# Side-chain chemistry of a minibinder against TVG0468499

The site on the Thermoplasma protein TVG0468499 poses a mixed chemical problem: aromatic and aliphatic side chains lie among charged helical residues and loops with exposed backbone. A binder has to cover the nonpolar surface while satisfying the polar groups it takes away from water. All structures and effects described here are predicted, and none is measured.

Target sequence: MAEYKCYVCEKPVKTGEKFTFTKKGSVHYDCFIADKRNKLGEEKLENLRVLSILLDSNLQNLVNVLGVPADSPELAEIKRQNIQSIEKMAGDITRKIEEL

Starting binder, 92 residues: MTREELLNLTPEEWDRLAERHPGDAGIDVNDLYPLAPELALREGAELFLEFVGRVAFHRARREYSAETAASMARTAVIGANYIIEDARREAQ

The two are predicted to dock like this:
């Protein structure tokens, strides 16, 4: 059975869970933020708080949009474009958090 | 397949591996990401990214819809590409 495993908790990423990829691999959103918070100095915690909220919102949007049926070719293309934009933003925010 | 064998694949060998064994060779995304920094400065990094996408898709496709699996694959490739970009920047 194919699965993505979170590098923090070592449990699989399941359908509908928020997750991302860092240079260490696949990771649950909550695991990623908690791990990063434990390693950051106090001067960076405000940055983490803001970026984590943005990532959380973005990943939730991805989960929601993937669940939207799109019955016509026109609607499917709009959906595809939105998904790709969300994916790129999530990757960018993930990298910004990783760089803290 | 060993880490060293993967690192020494030619671009043609990457393409053949991706075509034959994207997910059934016991390879997953977490096994591939450590290779990205070393491949960033070599010919074939782009084919490596394509291989990452194919592996990610095939492993996800067994449990998820094609659309969800494609999204997971694209996200995995975005992550791998950032690793490559960082390695190239550090080499300058």
């Amino acid at each position: 059975m194919a699965e993505y495993k979170c590098y923090v908790c070592e449990k699989p990423v399941k359908t509908g869970e928020k997750f991302t990829f860092t240079k260490k691999g696949s990771v649950h959103y909550d695991c990623f933020i908690a791990d990063k918070r434990n390693k950051l100095g106090e001067e960076k915690l405000e940055n983490l708080r803001v970026l984590s909220i943005l990532l959380d919102s973005n990943l939730q949007n991805l989960v929601n949009v993937l669940g939207v049926p799109a019955d016509s070719p026109e609607l499917a293309e709009i959906k595809r474009q939105n998904i790709q934009s969300i994916e790129k933003m999530a990757g960018d925010i993930t990298r910004k958090i990783e760089e803290l | 397949m060993t880490r060293e064998e993967l690192l020494n694949l030619t671009p043609e060998e990457w393409d053949r591996l991706a075509e034959r064994h994207p997910g059934d060779a016991g390879i997953d995304v977490n096994d591939l990401y450590p290779l990205a920094p070393e491949l960033a400065l070599r010919e074939g990094a782009e084919l490596f990214l394509e291989f990452v996408g194919r592996v990610a898709f095939h492993r996800a496709r067994r449990e998820y819809s094609a659309e969800t699996a494609a999204s997971m694959a694209r996200t995995a490739v975005i992550g791998a590409n950032y690793i490559i970009e960082d390695a190239r920047r550090e080499a300058q």

Each mutant is made from, and compared with, the best design so far. Changes always refer to binder residues.

## 1. R62->Y/Y64->I

R62 lies in helix 4 and Y64 in the following loop. The starting binder cannot be placed reliably on the target, so neither has assignable contacts. Predicted binding is reduced, and the start is retained. The mutant's placement is also uncertain, leaving no contacts to explain the result.

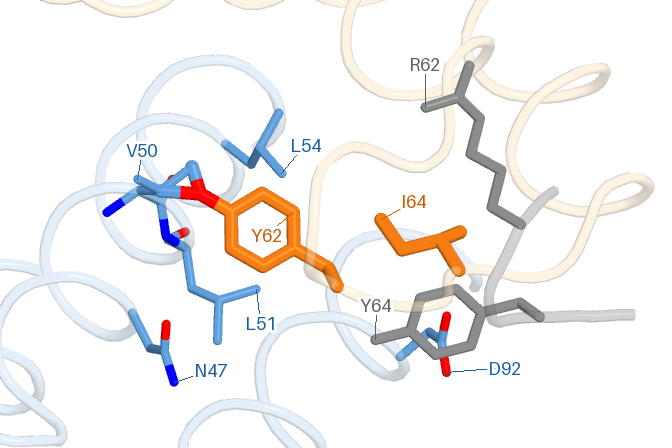
R62->Y/Y64->I near target N47, V50, L51, L54 and D92, with the old binder laid onto the new pose, old side chains gray, new ones orange and target residues blue. Only one of the repeated predictions is pictured each time, with dashes for its possible hydrogen bonds; the text goes by what most predictions agree on, which may be fewer bonds.

## 2. Y33->M

Y33, in helix 3, likewise has no assignable partners. Methionine is expected to enhance affinity greatly, and the change is carried forward. The binder now takes a defined position, with M33 against target T22, K23 and G25. A slim, flexible side chain probably fits this loop more easily than a rigid ring.

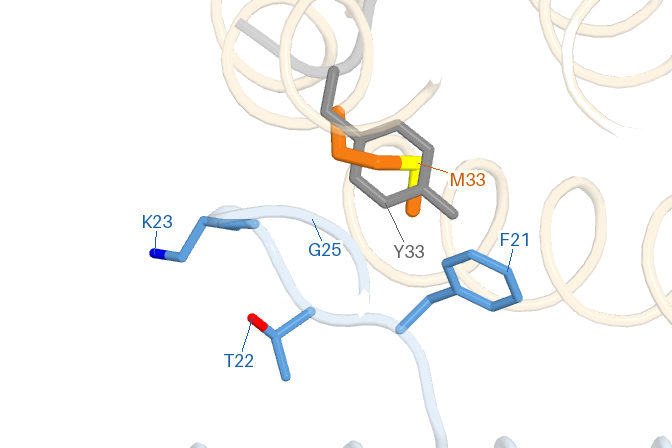
Y33->M with target F21, T22, K23 and G25.

## 3. E63->H

E63, in helix 4, holds its negative charge close to target E3. Predicted binding is essentially unchanged, so glutamate stays. Histidine touches and hydrogen-bonds to E3, but the bond from binder L7's backbone to target Q84 is lost, as is binder R89's salt bridge to target E99. These effects may cancel.

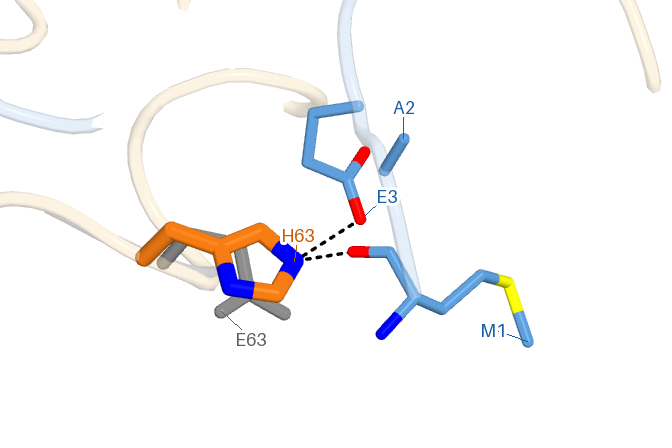
E63->H with target M1, A2 and E3.

## 4. R74->Y

R74, in helix 5, lies against target E87 and forms a salt bridge with it. Predicted binding is sharply reduced, and arginine is retained. The mutant has no reliable docking, which suggests that the charge pair helps locate the helix.

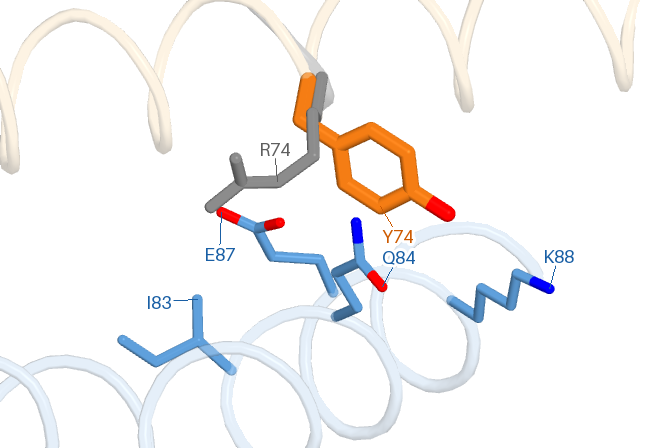
R74->Y with target I83, Q84, E87 and K88.

## 5. S71->A

S71, one turn earlier, touches target L66 and hydrogen-bonds to target E87. Alanine is expected to reduce affinity greatly and is dropped. Removing a single hydroxyl leaves the binding geometry uncertain, so the bond to E87 is probably important.

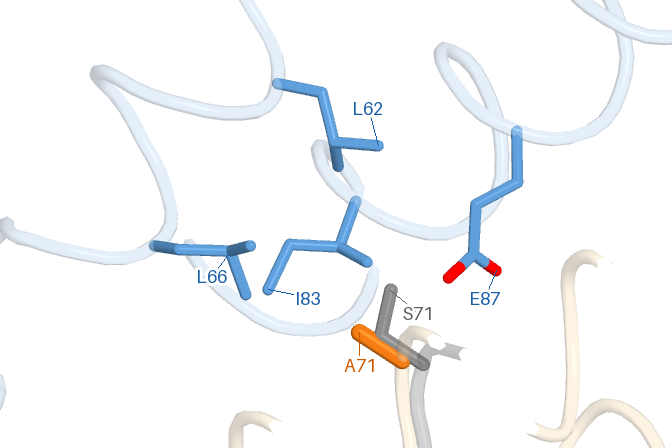
S71->A with target L62, L66, I83 and E87.

## 6. A56->I/Y82->D

A56, in helix 4, hydrogen-bonds through its backbone to target Y4. Y82, in helix 5, covers target G91, D92 and R95. The pair reduces predicted binding and is not kept.

I56 touches Y4, while D82 forms a salt bridge with R95 but approaches the negative D92. Binder L7, P37 and R89 also lose contacts. Repulsion and lost ring packing may contribute, although neither change is tested alone.

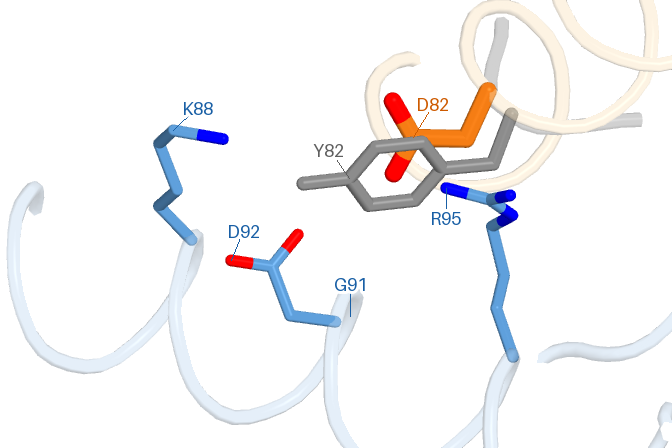
Y82->D with target K88, G91, D92 and R95.

## 7. M72->I/T75->W

In helix 5, M72 rests on target Y4 and F19, and T75 on target F21. Predicted binding is greatly reduced, so both stay. The mutant cannot be placed with confidence. Branched isoleucine or bulky tryptophan may fit poorly among these rings, but their effects cannot be separated.

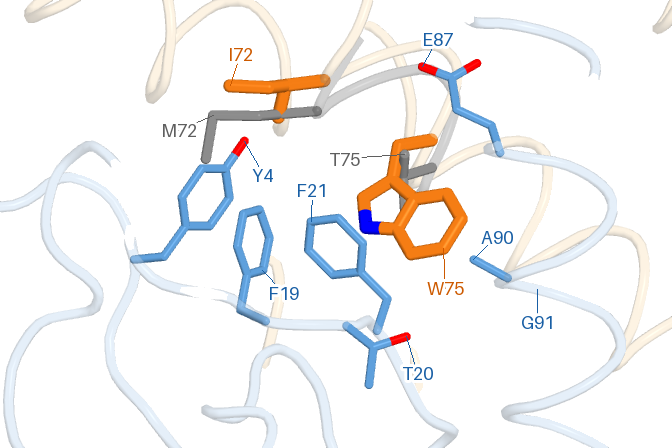
M72->I/T75->W with target Y4, F19, F21 and E87.

## 8. P34->A/M72->F

P34, in helix 3, touches target K23, and M72 meets target Y4 and F19. This mutant is expected to reduce affinity substantially and is set aside.

A34 has no persistent partner, and binder P37 also leaves K23. F72 still reaches both rings, and binder R59 and Y82 gain contacts. Either the loss around K23 or the stiffer residue at 72 could be responsible.

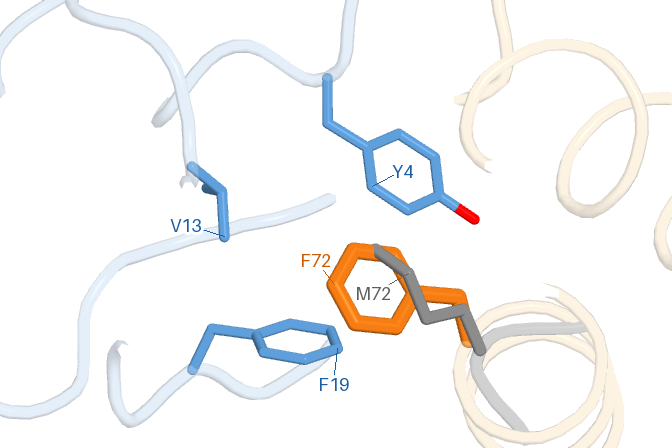
M72->F with target Y4, V13 and F19.

## 9. R59->Q/T75->Q

R59, in helix 4, lies against target E3 and Y4 and forms a salt bridge with E3. T75 touches target F21. Predicted binding is improved, making this the best design so far.

Q59 stays on Y4 and hydrogen-bonds to the E3 backbone, while Q75 spans target F21 and E87. These contacts may outweigh the lost ones between binder P37 and target K23, and binder R89 and target E99. This comparison alone credits neither change.

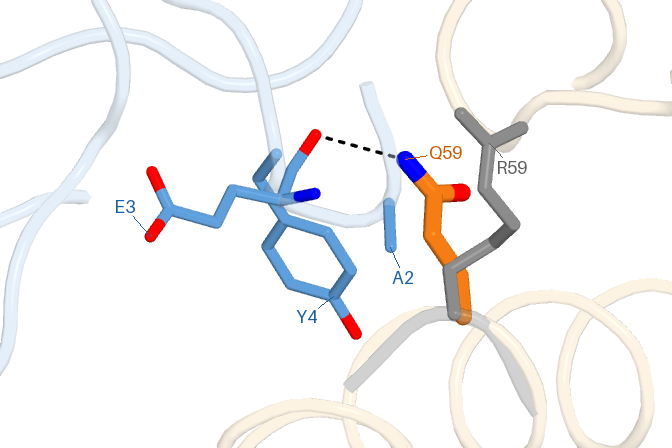
R59->Q with target A2, E3 and Y4.

## 10. Y64->H

Loop residue Y64 rests on target T15 and hydrogen-bonds to the backbone of target V13 and T15. Histidine is expected to enhance affinity and is carried forward. H64 touches and hydrogen-bonds to T15, while binder Q75 leaves target E87. The smaller ring may sit more comfortably, though the contacts do not clearly explain the gain.

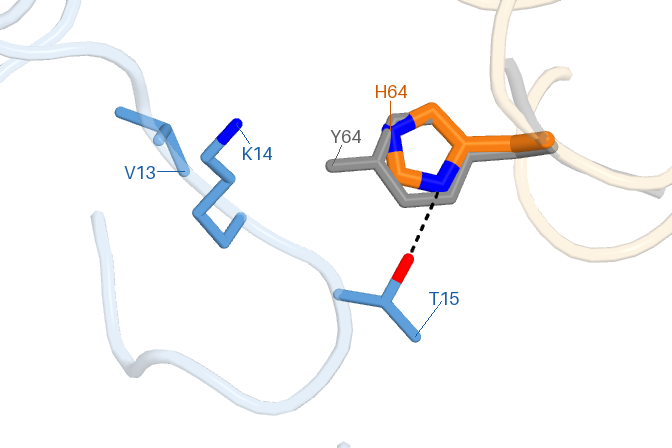
Y64->H with target V13, K14 and T15.

## 11. Y82->E

The Y82 ring lies across target G91, D92 and R95. With glutamate, predicted binding is reduced, so tyrosine remains. E82 still touches G91 and R95 and forms a salt bridge with R95, but binder E85 loses its own bridge to that arginine. Exchanging one bridge for another probably cannot pay for placing an acid beside D92.

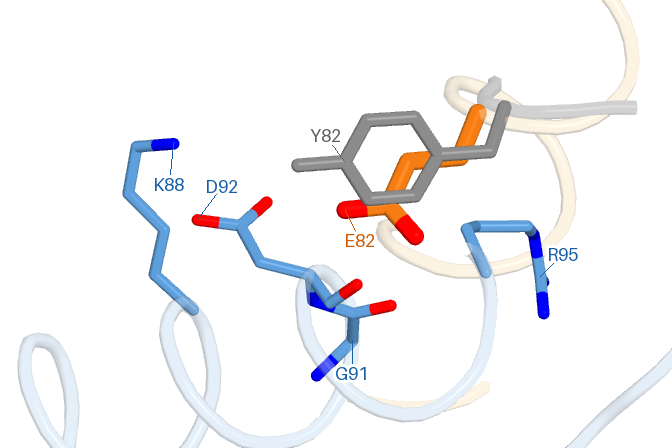
Y82->E with target K88, G91, D92 and R95.

## 12. Q59->R

Q59 now hydrogen-bonds to the backbone of target A2 and E3 and touches target E3 and Y4. Restoring arginine sharply reduces predicted binding, and glutamine is retained.

R59 regains the E3 salt bridge but lacks the backbone bonds. Binder N30 and R62 also lose their packing against target G25 and A2, respectively. This single change supports a role for Q59, probably in holding the target's N-terminal backbone.

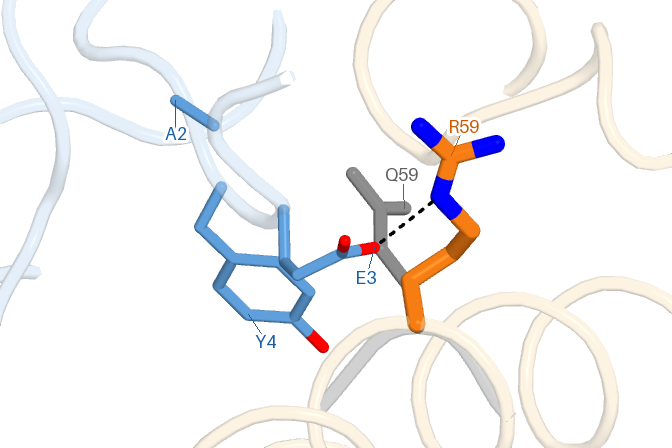
Q59->R with target A2, E3 and Y4.

## 13. N30->Y

N30, in helix 3, touches target G25 and hydrogen-bonds to the backbone of target K5 and S26, and to the S26 side chain. Tyrosine is expected to reduce affinity greatly and is not adopted.

Y30 keeps the bonds to the K5 backbone and S26 side chain but loses the one to the S26 backbone. Despite gains elsewhere, binder V29, M33 and Q75 lose packing, suggesting that the ring displaces its neighbours.

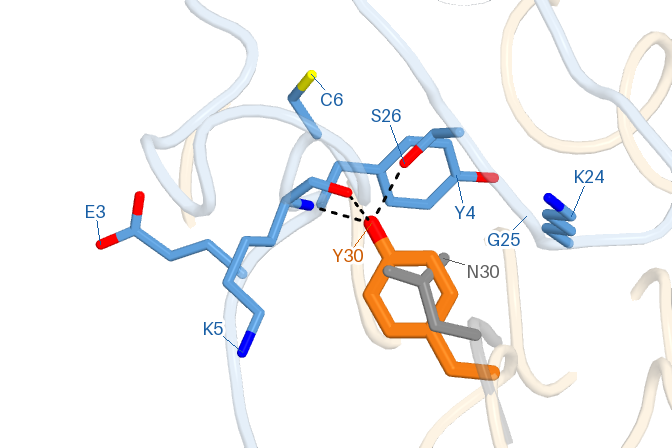
N30->Y with target Y4, K5, G25 and S26.

## 14. N30->W

Tryptophan replaces the same small amide that links target K5 and S26. Predicted binding is reduced, and asparagine stays. W30 lies against target F21, G25 and S26 without those hydrogen bonds, and binder V29 and M33 both leave F21. Lost bonds and crowding seem to outweigh the gains, which include a salt bridge from binder D86 to target K23.

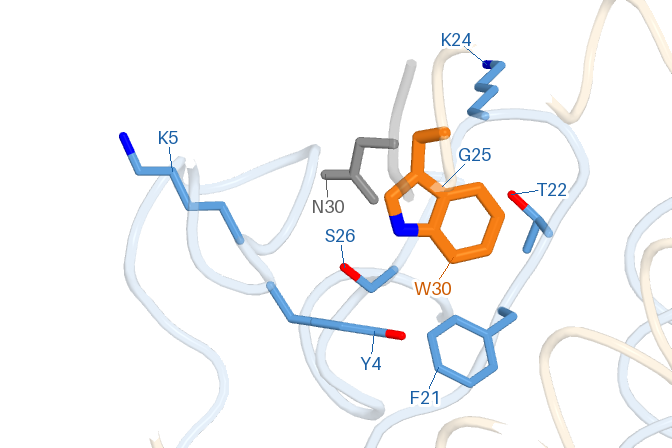
N30->W with target K5, F21, G25 and S26.

## 15. H64->Y/Q75->T

H64 touches and hydrogen-bonds to target T15, and Q75 now rests on target F19 and F21. Restoring both starting residues is expected to reduce affinity, so the best design so far stands.

Y64 recovers its bonds to the target V13 and T15 backbone, while T75 touches target F21 and E87 but misses F19. The result fits the earlier preference for histidine without establishing a separate benefit from Q75.

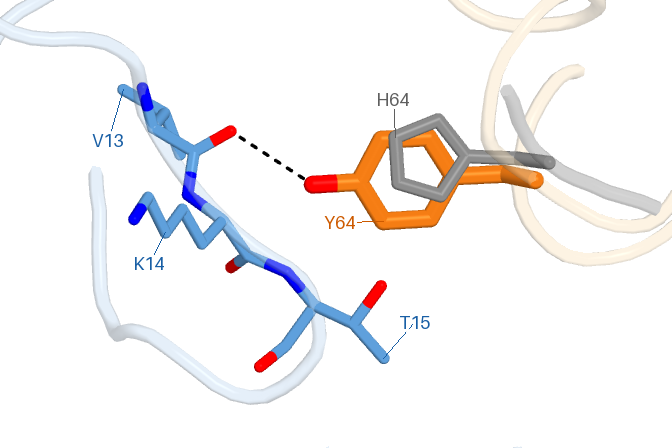
H64->Y with target V13, K14 and T15.

## 16. Y82->S

Serine replaces the ring covering target G91, D92 and R95. Predicted binding is reduced, and the change is dropped. S82 only grazes R95, and binder Q59 and R62 lose some packing. Since neutral serine also falls short, lost surface coverage may be the shared weakness of the replacements at 82.

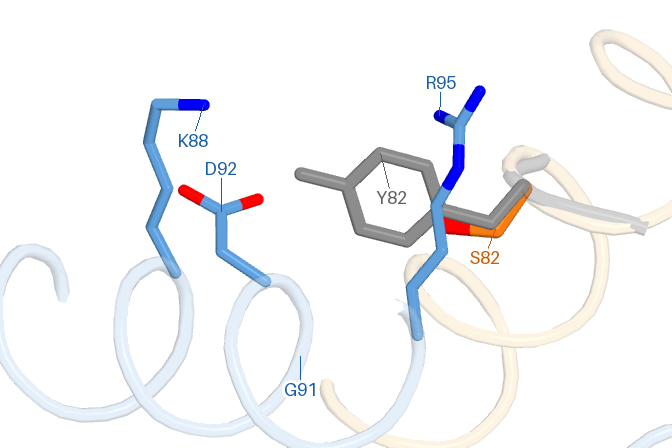
Y82->S with target K88, G91, D92 and R95.

## What the target wants from a binder

The best design overall carries Y33->M/R59->Q/Y64->H/T75->Q. Its interface is modelled with confidence, and predicted binding is greatly improved over the start.

Final sequence: MTREELLNLTPEEWDRLAERHPGDAGIDVNDLMPLAPELALREGAELFLEFVGRVAFHQARREHSAETAASMARQAVIGANYIIEDARREAQ

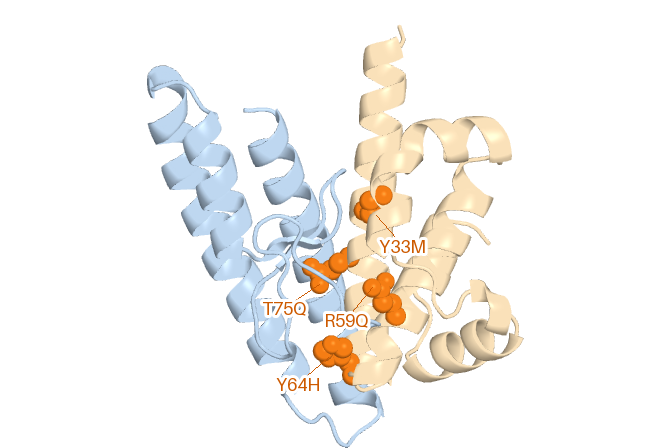
The final complex, with the target pale blue, the binder pale orange and side chains that differ from the start as orange spheres.

Along the target's loops and strands, the predictions favor modestly sized binder side chains: flexible M33 against target F21 and G25, the amides N30 and Q59 bonding to exposed backbone, and H64 beside target T15. Binder M72 and Q75 cover the target's aromatic patch, although both positions are varied only in double mutants. On the helical side, the predictions favor the binder's S71 hydroxyl and R74 positive charge at target E87, and its broad, neutral Y82 ring across target G91, D92 and R95.

They disfavor large aromatics at binder position 30, tyrosine at 33, arginine at 59, an acidic or small residue at 82, and removal of either polar partner of target E87. A new salt bridge is not enough to improve predicted binding here when it costs backbone hydrogen bonds or packing.